A nanobody against a YjfI family protein: substitutions at the modelled interface

The target is a YjfI family protein from Sphingomonas, and the sequence used here may be only one domain of it. The binder is a nanobody (VHH) of 118 residues. Both chains are numbered sequentially from their first residue, so the nanobody positions do not follow an antibody numbering scheme.

Target sequence: MAEPWTIDALAEALRGYDGEFAVQPLEGDEPVLHVTMREHGDLAVFLSAAGDQIVASTLLWPVDEQADADAFNRFILKAQKVVPLSNFAITEVDGRDYYELVGELAAASPIEMIVLELRVLADNAISAADDLRTAFAA

Starting nanobody sequence: QVQLQESGGGLVQPGGSLRLSCIASGRTFEIYDMGWFRQVPGKERTFVSGIFLEDGYRYYVNSVKGRFTISRDRAKNTVYLQMNSLKPEDTAVYYCAALRRGSFRFYWGQGTQVTVSS

Folding the sequences together gives this model.
Amino acid sequence: MAEPWTIDALAEALRGYDGEFAVQPLEGDEPVLHVTMREHGDLAVFLSAAGDQIVASTLLWPVDEQADADAFNRFILKAQKVVPLSNFAITEVDGRDYYELVGELAAASPIEMIVLELRVLADNAISAADDLRTAFAA
Amino acid sequence: QVQLQESGGGLVQPGGSLRLSCIASGRTFEIYDMGWFRQVPGKERTFVSGIFLEDGYRYYVNSVKGRFTISRDRAKNTVYLQMNSLKPEDTAVYYCAALRRGSFRFYWGQGTQVTVSS
């Protein structure tokens, strides 16, 4: 069975992708990588590797800016099941709720799967911000 | 590629009715949701109504609930928006939209003008 990734090993592996990712470990209670998606408008994606999972996350827009948020939330719960490797969540940042796009992988996933997740999550985050946010704007 | 073509727009008096149609063609197996958005000049497009193609679930923005009804003809890859009790506030370009399977990207139609004159 493949060994779970450490943050340092992940950072090194991602740096091997021809400048596609700019990677910076962050200090804190849990090890996290800040990944800049150079081919996706420098979108920030955060990778954590704790326990049995790798979690990729990127912040979208504040929930309080979403027109008809209750209806939107129901819509997105139905829609996201046909958009693999990406799920909408709500997370709090500085006392304010934000939509967040999240993906989870097994902690020992091959690097190719982690890279696929990063690319798909970034594509989906951009399409959500470009298309969903603007289309549902108040 | 999916192409969306709207029809049915026009000029109508307040309180009147219009029915919009949108026909999807091309790689229609790629879409999972169709619906309608509208745009007033100088503002962002805003959501009006949608329908999930798999289960027929329909949803509406609050301002049109009870007045607008979305429906579909599966055999014709067509969705309809029946617009009743029209108000001047409903004046806009109405766009058909479809969500592409595997992403949050929309395909967009060209738009059809709806004008509700007071």
């Amino acid at each position: 069975m493949a060994e779970p990734w450490t943050i340092d090993a992940l950072a090194e592996a991602l740096r091997g992708y021809d400048g596609e990712f700019a990677v910076q470990p962050l200090e804190g209670d849990e090890p996290v990588l800040h990944v800049t998606m150079r081919e996706h408008g420098d979108l920030a994606v955060f990778l954590s590797a704790a326990g049995d999972q790798i979690v990729a996350s990127t912040l979208l827009w504040p929930v309080d800016e979403q027109a008809d948020a209750d209806a939107f939330n129901r819509f997105i719960l139905k829609a996201q099941k046909v958009v693999p490797l990406s799920n909408f969540a709500i997370t709090e940042v500085d006392g304010r709720d934000y939509y967040e796009l999240v993906g989870e992988l097994a902690a020992a996933s091959p690097i190719e799967m982690i890279v696929l997740e990063l690319r798909v999550l970034a594509d989906n985050a951009i399409s959500a911000a470009d298309d969903l946010r603007t289309a549902f704007a108040a | 590629q999916v192409q969306l073509q709207e029809s049915g727009g026009g000029l109508v008096q307040p309180g009147g009715s219009l029915r919009l149609s949108c026909i999807a063609s091309g790689r229609t197996f790629e879409i999972y949701d169709m619906g309608w958005f509208r745009q007033v000049p100088g503002k962002e497009r805003t959501f009006v109504s949608g329908i999930f193609l798999e289960d027929g679930y329909r949803y509406y923005v609050n301002s049109v609930k009870g007045r607008f009804t979305i429906s579909r003809d599966r055999a014709k890859n067509t969705v309809y928006l029946q617009m009743n009790s029209l108000k001047p506030e409903d004046t806009a370009v109405y766009y058909c939209a479809a969500l592409r399977r595997g992403s949050f990207r929309f395909y967009w139609g060209q738009g059809t003008q709806v004008t509700v004159s007071s």

The site on the target is built mostly from helices, with one strand residue and several loop residues. Its center is greasy: F75, I76, A79, V83, F88, A128 and L132 form a hydrophobic surface, which continues into the C-terminal stretch A135 to A138. Charge lies around it, with R74, K78 and K81 on one side and D130 and D131 on another.

The starting nanobody covers this surface with all three CDRs and part of its framework. F104 in CDR3 is the most deeply engaged residue, touching I76, Q80, V83, F88, N124, S127, A128 and L132. In CDR2, E54 and D55 form salt bridges with K81 and K78, while in CDR3 R105 pairs with D130 and D131. The backbone of G102 hydrogen-bonds with that of V82. All structures and all effects described here are computed at the binding interface, not measured, and whether any of these designs binds is unknown. Each variant is compared with the baseline, meaning the best design so far.

The first variant carries F52D, Y59D and S103N. It is expected to be a much weaker binder, and the baseline stands. In the baseline, the CDR2 residues F52 and Y59 both pack on F75, with F52 also reaching K78 and A79, while S103 in CDR3 makes only slight contact with V83 and N124. The model finds no reliable placement for the variant, so there are no new contacts to compare. A likely factor is that two acids replace aromatic rings facing a hydrophobic residue, though the three substitutions are not separated.

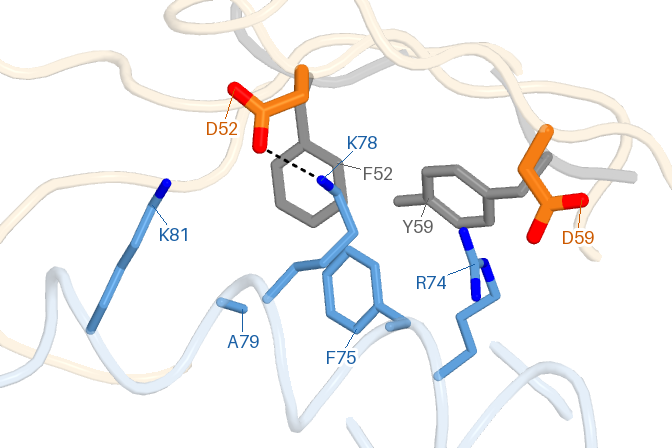
Close-up of F52D and Y59D on the binder, old side chains gray and new ones orange, with target residues R74, F75, K78, A79 and K81 in blue. Here and below, any dashes link polar atoms that lie close in one sampled model; the discussion ignores those that don't recur across predictions.

The next variant combines D55Q in CDR2 with F104D in CDR3. The calculation strongly disfavors it, and the baseline is unchanged. D55Q removes the negative charge that pairs with K78, and F104D puts a charged group where a ring sits in the hydrophobic center. Again the predicted complex does not settle into a dependable pose. Burying an acid among residues such as V83, F88 and L132 is probably costly, but the loss cannot be divided between the two positions.

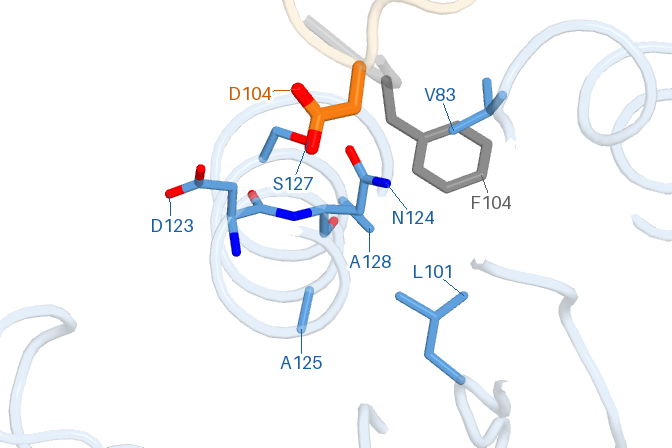
Close-up of F104D, laid onto the earlier design's pose, with target residues V83, L101, D123, N124, A125, S127 and A128 drawn.

F29E in CDR1, L53N in CDR2 and S103G in CDR3 are introduced together. This variant, too, is predicted to bind far more weakly, and it is not carried forward. Neither F29 nor L53 has a steady contact with the target in the baseline, and S103 only grazes V83 and N124. The variant has no trustworthy modelled pose, and the baseline contacts do not explain so large a loss.

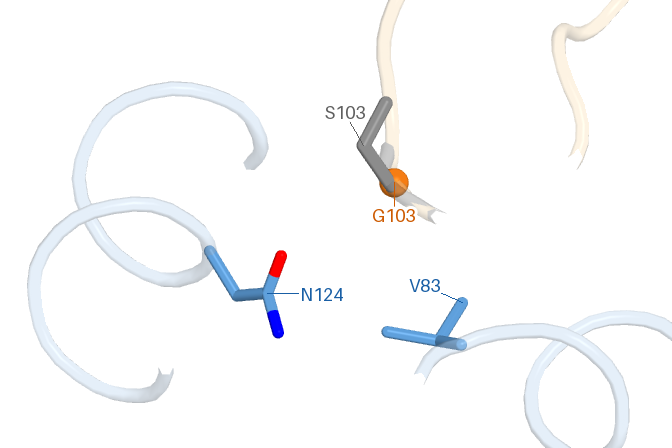
Close-up of S103G on the binder, with target residues V83 and N124 drawn.

A variant with Y32Q and D33S in CDR1 and G56D in CDR2 comes out level with the baseline in the calculation, so the baseline is kept. Y32 packs on A79 and V82; Q32 keeps A79, adding a side-chain hydrogen bond to its backbone, but loses V82. S33 grazes F75 just as D33 does, and position 56 touches nothing before or after. The backbone pairing of G102 with V82 disappears. The polar contact gained by Q32 may offset part of what is lost.

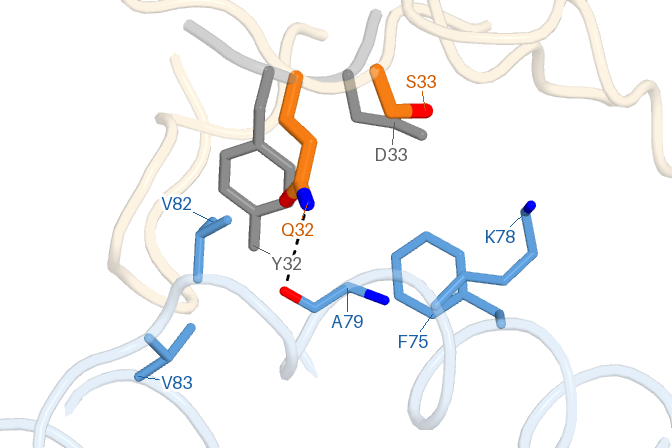
Close-up of Y32Q and D33S on the binder, with target residues F75, K78, A79, V82 and V83 drawn.

G102I, in CDR3, is tested alone. It is expected to be a weaker binder, and the baseline remains. The backbone hydrogen bond between G102 and V82 is lost, and the isoleucine side chain makes only light contact with V82 and P84. Y32 loses A79 and F104 loses I76, while F47 gains packing on A135 and N62 a hydrogen bond to D68. Glycine has no side chain, so the simplest inference is that the added bulk does not fit where the two backbones meet.

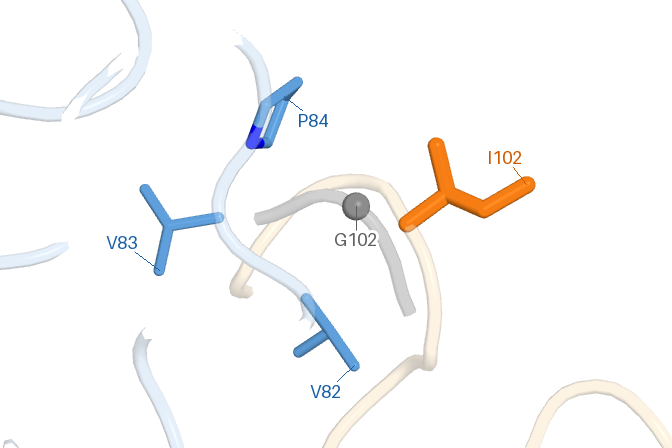
Close-up of G102I on the binder, with target residues V82, V83 and P84 drawn.

Y32H, D33E and F104S form the next variant. The calculation disfavors it, and nothing is carried forward. H32 keeps V82 but not A79, and E33 still only brushes F75. The larger change is at position 104, where serine retains packing on V83 alone and adds hydrogen bonds to N124 and S127. New contacts from E44 to T134, F47 to A135 and L99 to V82 do not make up the difference. Serine is probably too small to fill the space of a phenylalanine, although the CDR1 substitutions may also contribute.

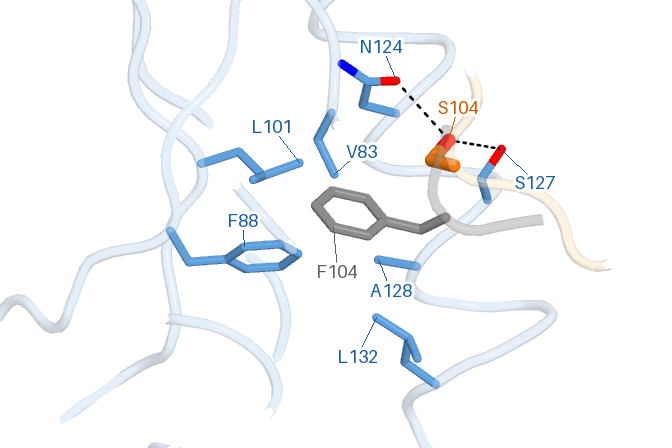
Close-up of F104S on the binder, with target residues V83, F88, L101, N124, S127, A128 and L132 drawn.

D33E is then made by itself. Its predicted binding is essentially the same as the baseline's, and the baseline stays in place. The longer glutamate packs on F75, which D33 barely reaches, while F106 in CDR3 loses its packing on D131. Both side chains carry the same negative charge, which may be why so little changes.

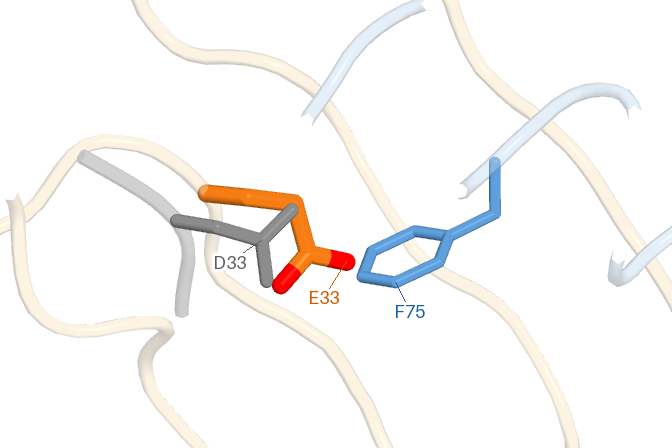
Close-up of D33E on the binder, with target residue F75 drawn.

The following variant joins Y57W and R58T in CDR2 with F104W in CDR3. It is expected to be a stronger binder, and all three substitutions enter the baseline. W57 still packs on R74 and K78 but gives up the tyrosine's hydrogen bond to R74. R58 has no steady contact, and neither does T58. W104 keeps every contact of F104, adds F75 and A79, and gains a hydrogen bond from its backbone to S127; Y59 also reaches F136. The larger aromatic surface at 104 plausibly helps, but this variant alone does not show which substitution matters.

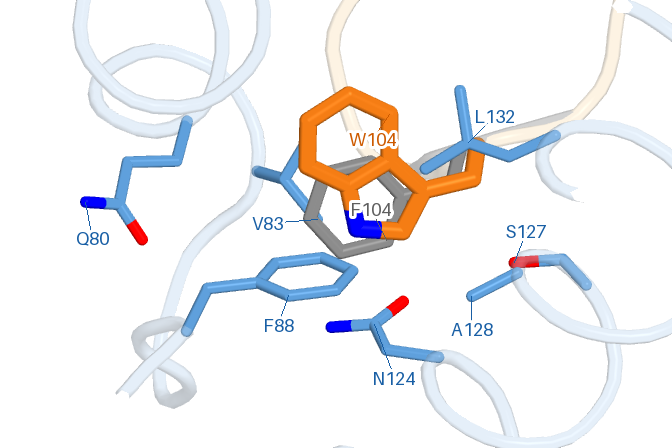
Close-up of F104W on the binder, with target residues Q80, V83, F88, N124, S127, A128 and L132 drawn.

W104F returns only that position to phenylalanine, with W57 and T58 kept. The variant is predicted to be a weaker binder, so W104 stays. F104 here packs on V83, F88, N124, A128 and L132, but loses F75, I76, A79, Q80 and S127, along with the backbone hydrogen bond to S127. As the only change, this one isolates the position: in this background tryptophan is favored, probably because its larger ring system covers more of the hydrophobic surface.

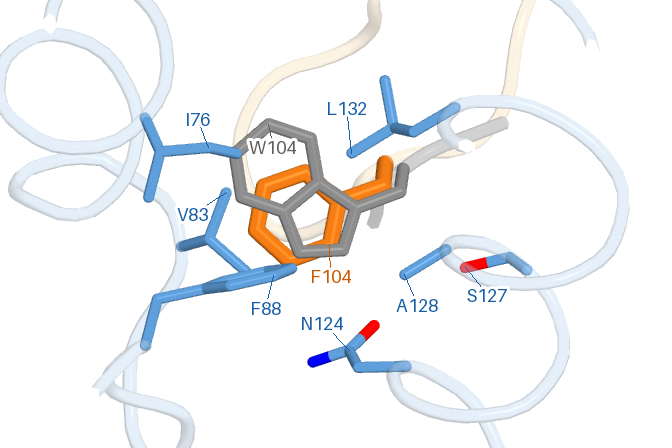
Close-up of W104F on the binder, with target residues I76, V83, F88, N124, S127, A128 and L132 drawn.

Y59N in CDR2 is paired with R105G in CDR3. The calculation ranks this variant below the baseline, which is retained. Y59 packs on F75 and F136, whereas N59 merely grazes A71. R105 packs on S127 and forms salt bridges with D130 and D131; G105 has no charge to offer them. W104 loses F75 as well. Losing an aromatic ring and a positive charge opposite two acids would both be expected to hurt, but their shares are unknown.

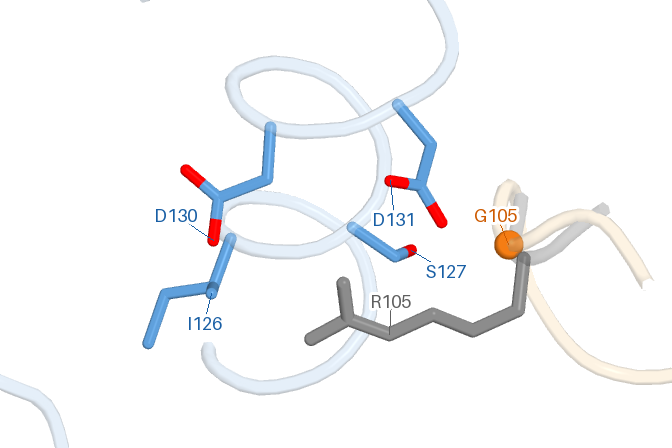
Close-up of R105G on the binder, with target residues I126, S127, D130 and D131 drawn.

W57I, Y59F and S103N come next as a set. This variant is expected to bind less well, and the baseline does not move. I57 keeps K78 but loses R74. F59 holds F75 and F136 and adds R74, and N103 makes the same faint contacts as S103. Elsewhere W104 loses F75 and F106 loses A135. The smaller, non-aromatic side chain at 57 is a reasonable suspect, not an established cause.

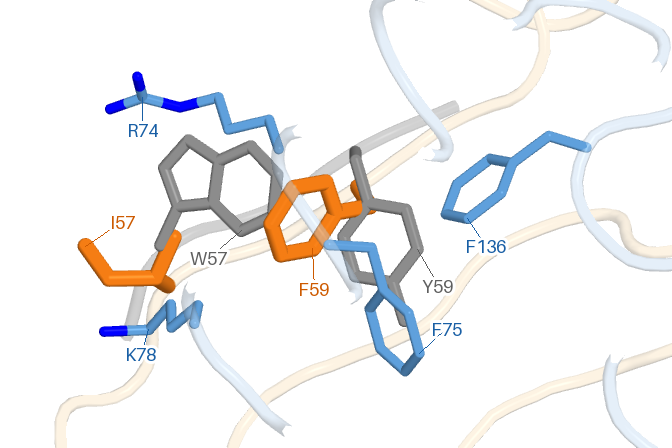
Close-up of Y59F and W57I on the binder, with target residues R74, F75, K78 and F136 drawn.

Two CDR1 substitutions, F29E and E30S, are made together. The variant is favored by the calculation, and both join the baseline. Neither position has a steady contact with the target before or after, and W104 even loses its backbone hydrogen bond to S127. The contacts therefore do not explain the predicted gain. F29E also appears in the much weaker variant with L53N and S103G, so its effect may depend on what accompanies it.

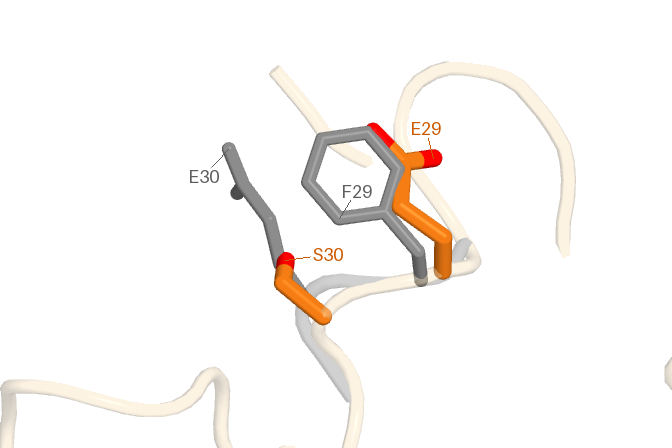
Close-up of F29E and E30S on the binder, with no target residue close enough to be drawn.

D33G and G102I are now combined. This variant is predicted to be much weaker, and it is set aside. D33 in the current baseline packs on F75, and G33 touches nothing. I102 again loses the backbone hydrogen bond with V82 and only skims V82 and P84. Y32 shifts from A79 to K78 and K81, F52 exchanges A79 for F75, and L99 loses F75. The isoleucine at 102 is disfavored when tested alone, so its bulk probably contributes here; this variant does not reveal what D33G does.

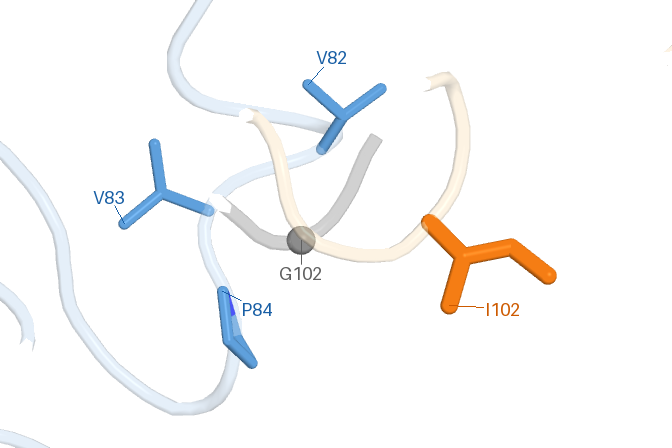
Close-up of G102I on the binder, with target residues V82, V83 and P84 drawn.

Three CDR2 substitutions, F52D, E54L and Y59F, follow. The expected result is a far weaker binder, and the baseline holds. D52 gains a salt bridge with K78 but loses the phenylalanine's packing on K78 and A79. L54 cannot keep the salt bridge with K81, and F59 moves from F75 and F136 to A71. W57 loses F75 and W104 loses N124, despite new contacts from F37 and E44 and a restored backbone hydrogen bond from W104 to S127. One new charge pair apparently does not repay the lost packing and the lost charge pair.

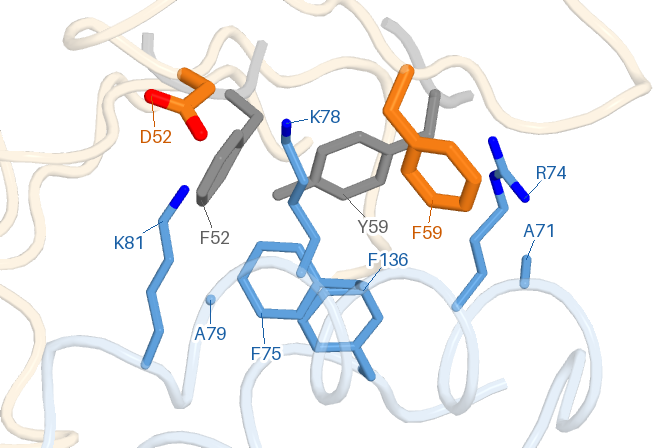
Close-up of Y59F and F52D on the binder, with target residues A71, R74, F75, K78, A79, K81 and F136 drawn.

D33E, W57Y and W104F make up another variant. It is strongly disfavored in the calculation, and the baseline is kept. E33 packs on F75 as D33 does. Y57 regains a hydrogen bond to R74 but loses F75, and F104 loses F75, A79 and S127. The salt bridge between E54 and K81 also disappears, while F47 and F52 each gain a contact. Reduced aromatic surface at 57 and 104 fits the prediction, though the two positions change together.

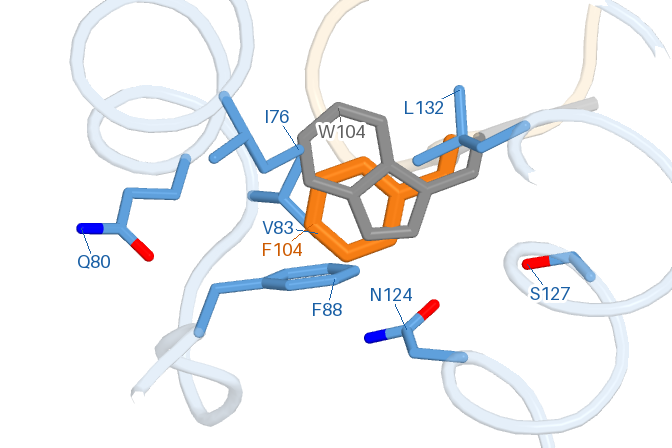
Close-up of W104F on the binder, with target residues I76, Q80, V83, F88, N124, S127 and L132 drawn.

L99G and S103K are both in CDR3. Their variant is expected to be a weaker binder, leaving the baseline as it is. L99 packs on F75, and G99 has no side chain to do so. K103 makes only slight contacts, as S103 does. Y32 and F52 gain F75, but D33 loses it, and the backbone hydrogen bond from F106 to D131 is gone. The missing hydrophobic side chain at 99 is a plausible reason, with a contribution from the lysine not excluded.

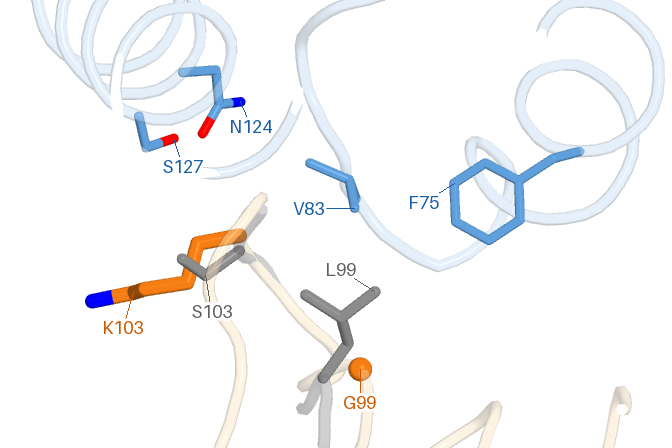
Close-up of S103K and L99G on the binder, with target residues F75, V83, N124 and S127 drawn.

D33G is now made without any companion. The calculation favors it, and G33 enters the baseline. The aspartate's packing on F75 disappears, and Y59 and W104 lose F75 too. In exchange, the framework gains contacts along the end of the target: F37 on T134, T46 on A138, and a backbone hydrogen bond between F47 and A137. Removing a charged side chain from beside a hydrophobic phenylalanine may be what helps.

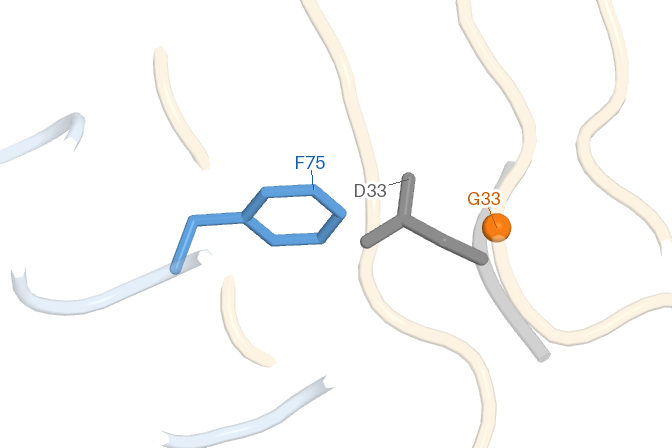
Close-up of D33G on the binder, with target residue F75 drawn.

W57Y and W104F are tried together in this newer background. The variant is predicted to be far weaker, and both tryptophans remain. Y57 keeps R74 and K78 but loses F75 and F136. F104 loses A79, Q80 and the backbone hydrogen bond to S127, gaining only I76. The framework contacts with T134, A137 and A138 vanish as well, although F37 gains A135 and Y59 gains F75. Less aromatic surface at both positions is again the simplest inference.

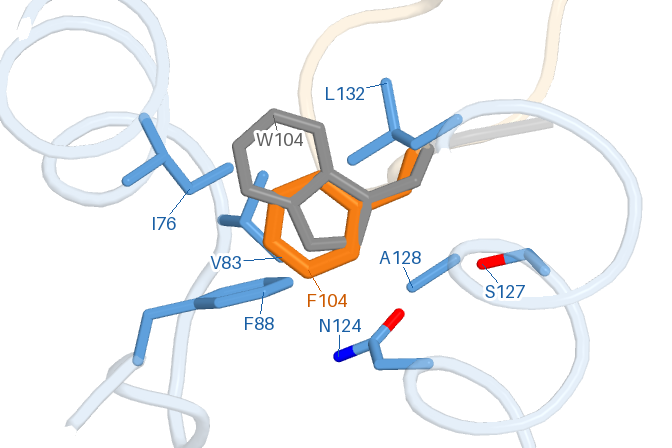
Close-up of W104F on the binder, with target residues I76, V83, F88, N124, S127, A128 and L132 drawn.

The best design is therefore the starting nanobody with F29E, E30S, D33G, Y57W, R58T and F104W. It is expected to be a much stronger binder than the start, and its modelled interface is confident. W104 fills the hydrophobic center, W57 spans R74, F75, K78 and F136, and Y59 packs on A71 and F136 and hydrogen-bonds to D68.

Final nanobody sequence: QVQLQESGGGLVQPGGSLRLSCIASGRTESIYGMGWFRQVPGKERTFVSGIFLEDGWTYYVNSVKGRFTISRDRAKNTVYLQMNSLKPEDTAVYYCAALRRGSWRFYWGQGTQVTVSS

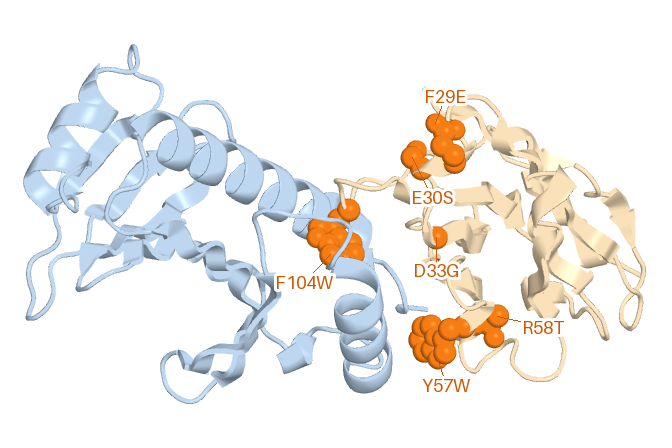
The whole final complex, target in pale blue and binder in pale orange, with the side chains that differ from the start shown as orange spheres.

What the predictions favor for this target is, first, a large aromatic side chain at binder position 104. Tryptophan is preferred to phenylalanine there when that change is isolated, and the variants with serine or aspartate are also weaker, though they carry other substitutions. Tryptophan at 57 belongs to the best design, but its own contribution is never separated. Position 102 favors glycine: isoleucine is disfavored alone and in combination.

Around that core, the predictions support keeping hydrophobic or aromatic side chains at 52, 59 and 99, acids at 54 and 55 facing K81 and K78, and arginine at 105 facing D130 and D131. Each of these rests on variants with several substitutions, so the evidence is suggestive. Position 33 tolerates glutamate and favors glycine, while the gain from E29 and S30 has no explanation in the contacts. The framework residues F37, T46 and F47, never substituted here, meet the target's C-terminal end and are worth preserving. The main things to avoid are acids in place of the aromatics that cover the hydrophobic surface, bulk at 102, and the loss of charges that already have partners.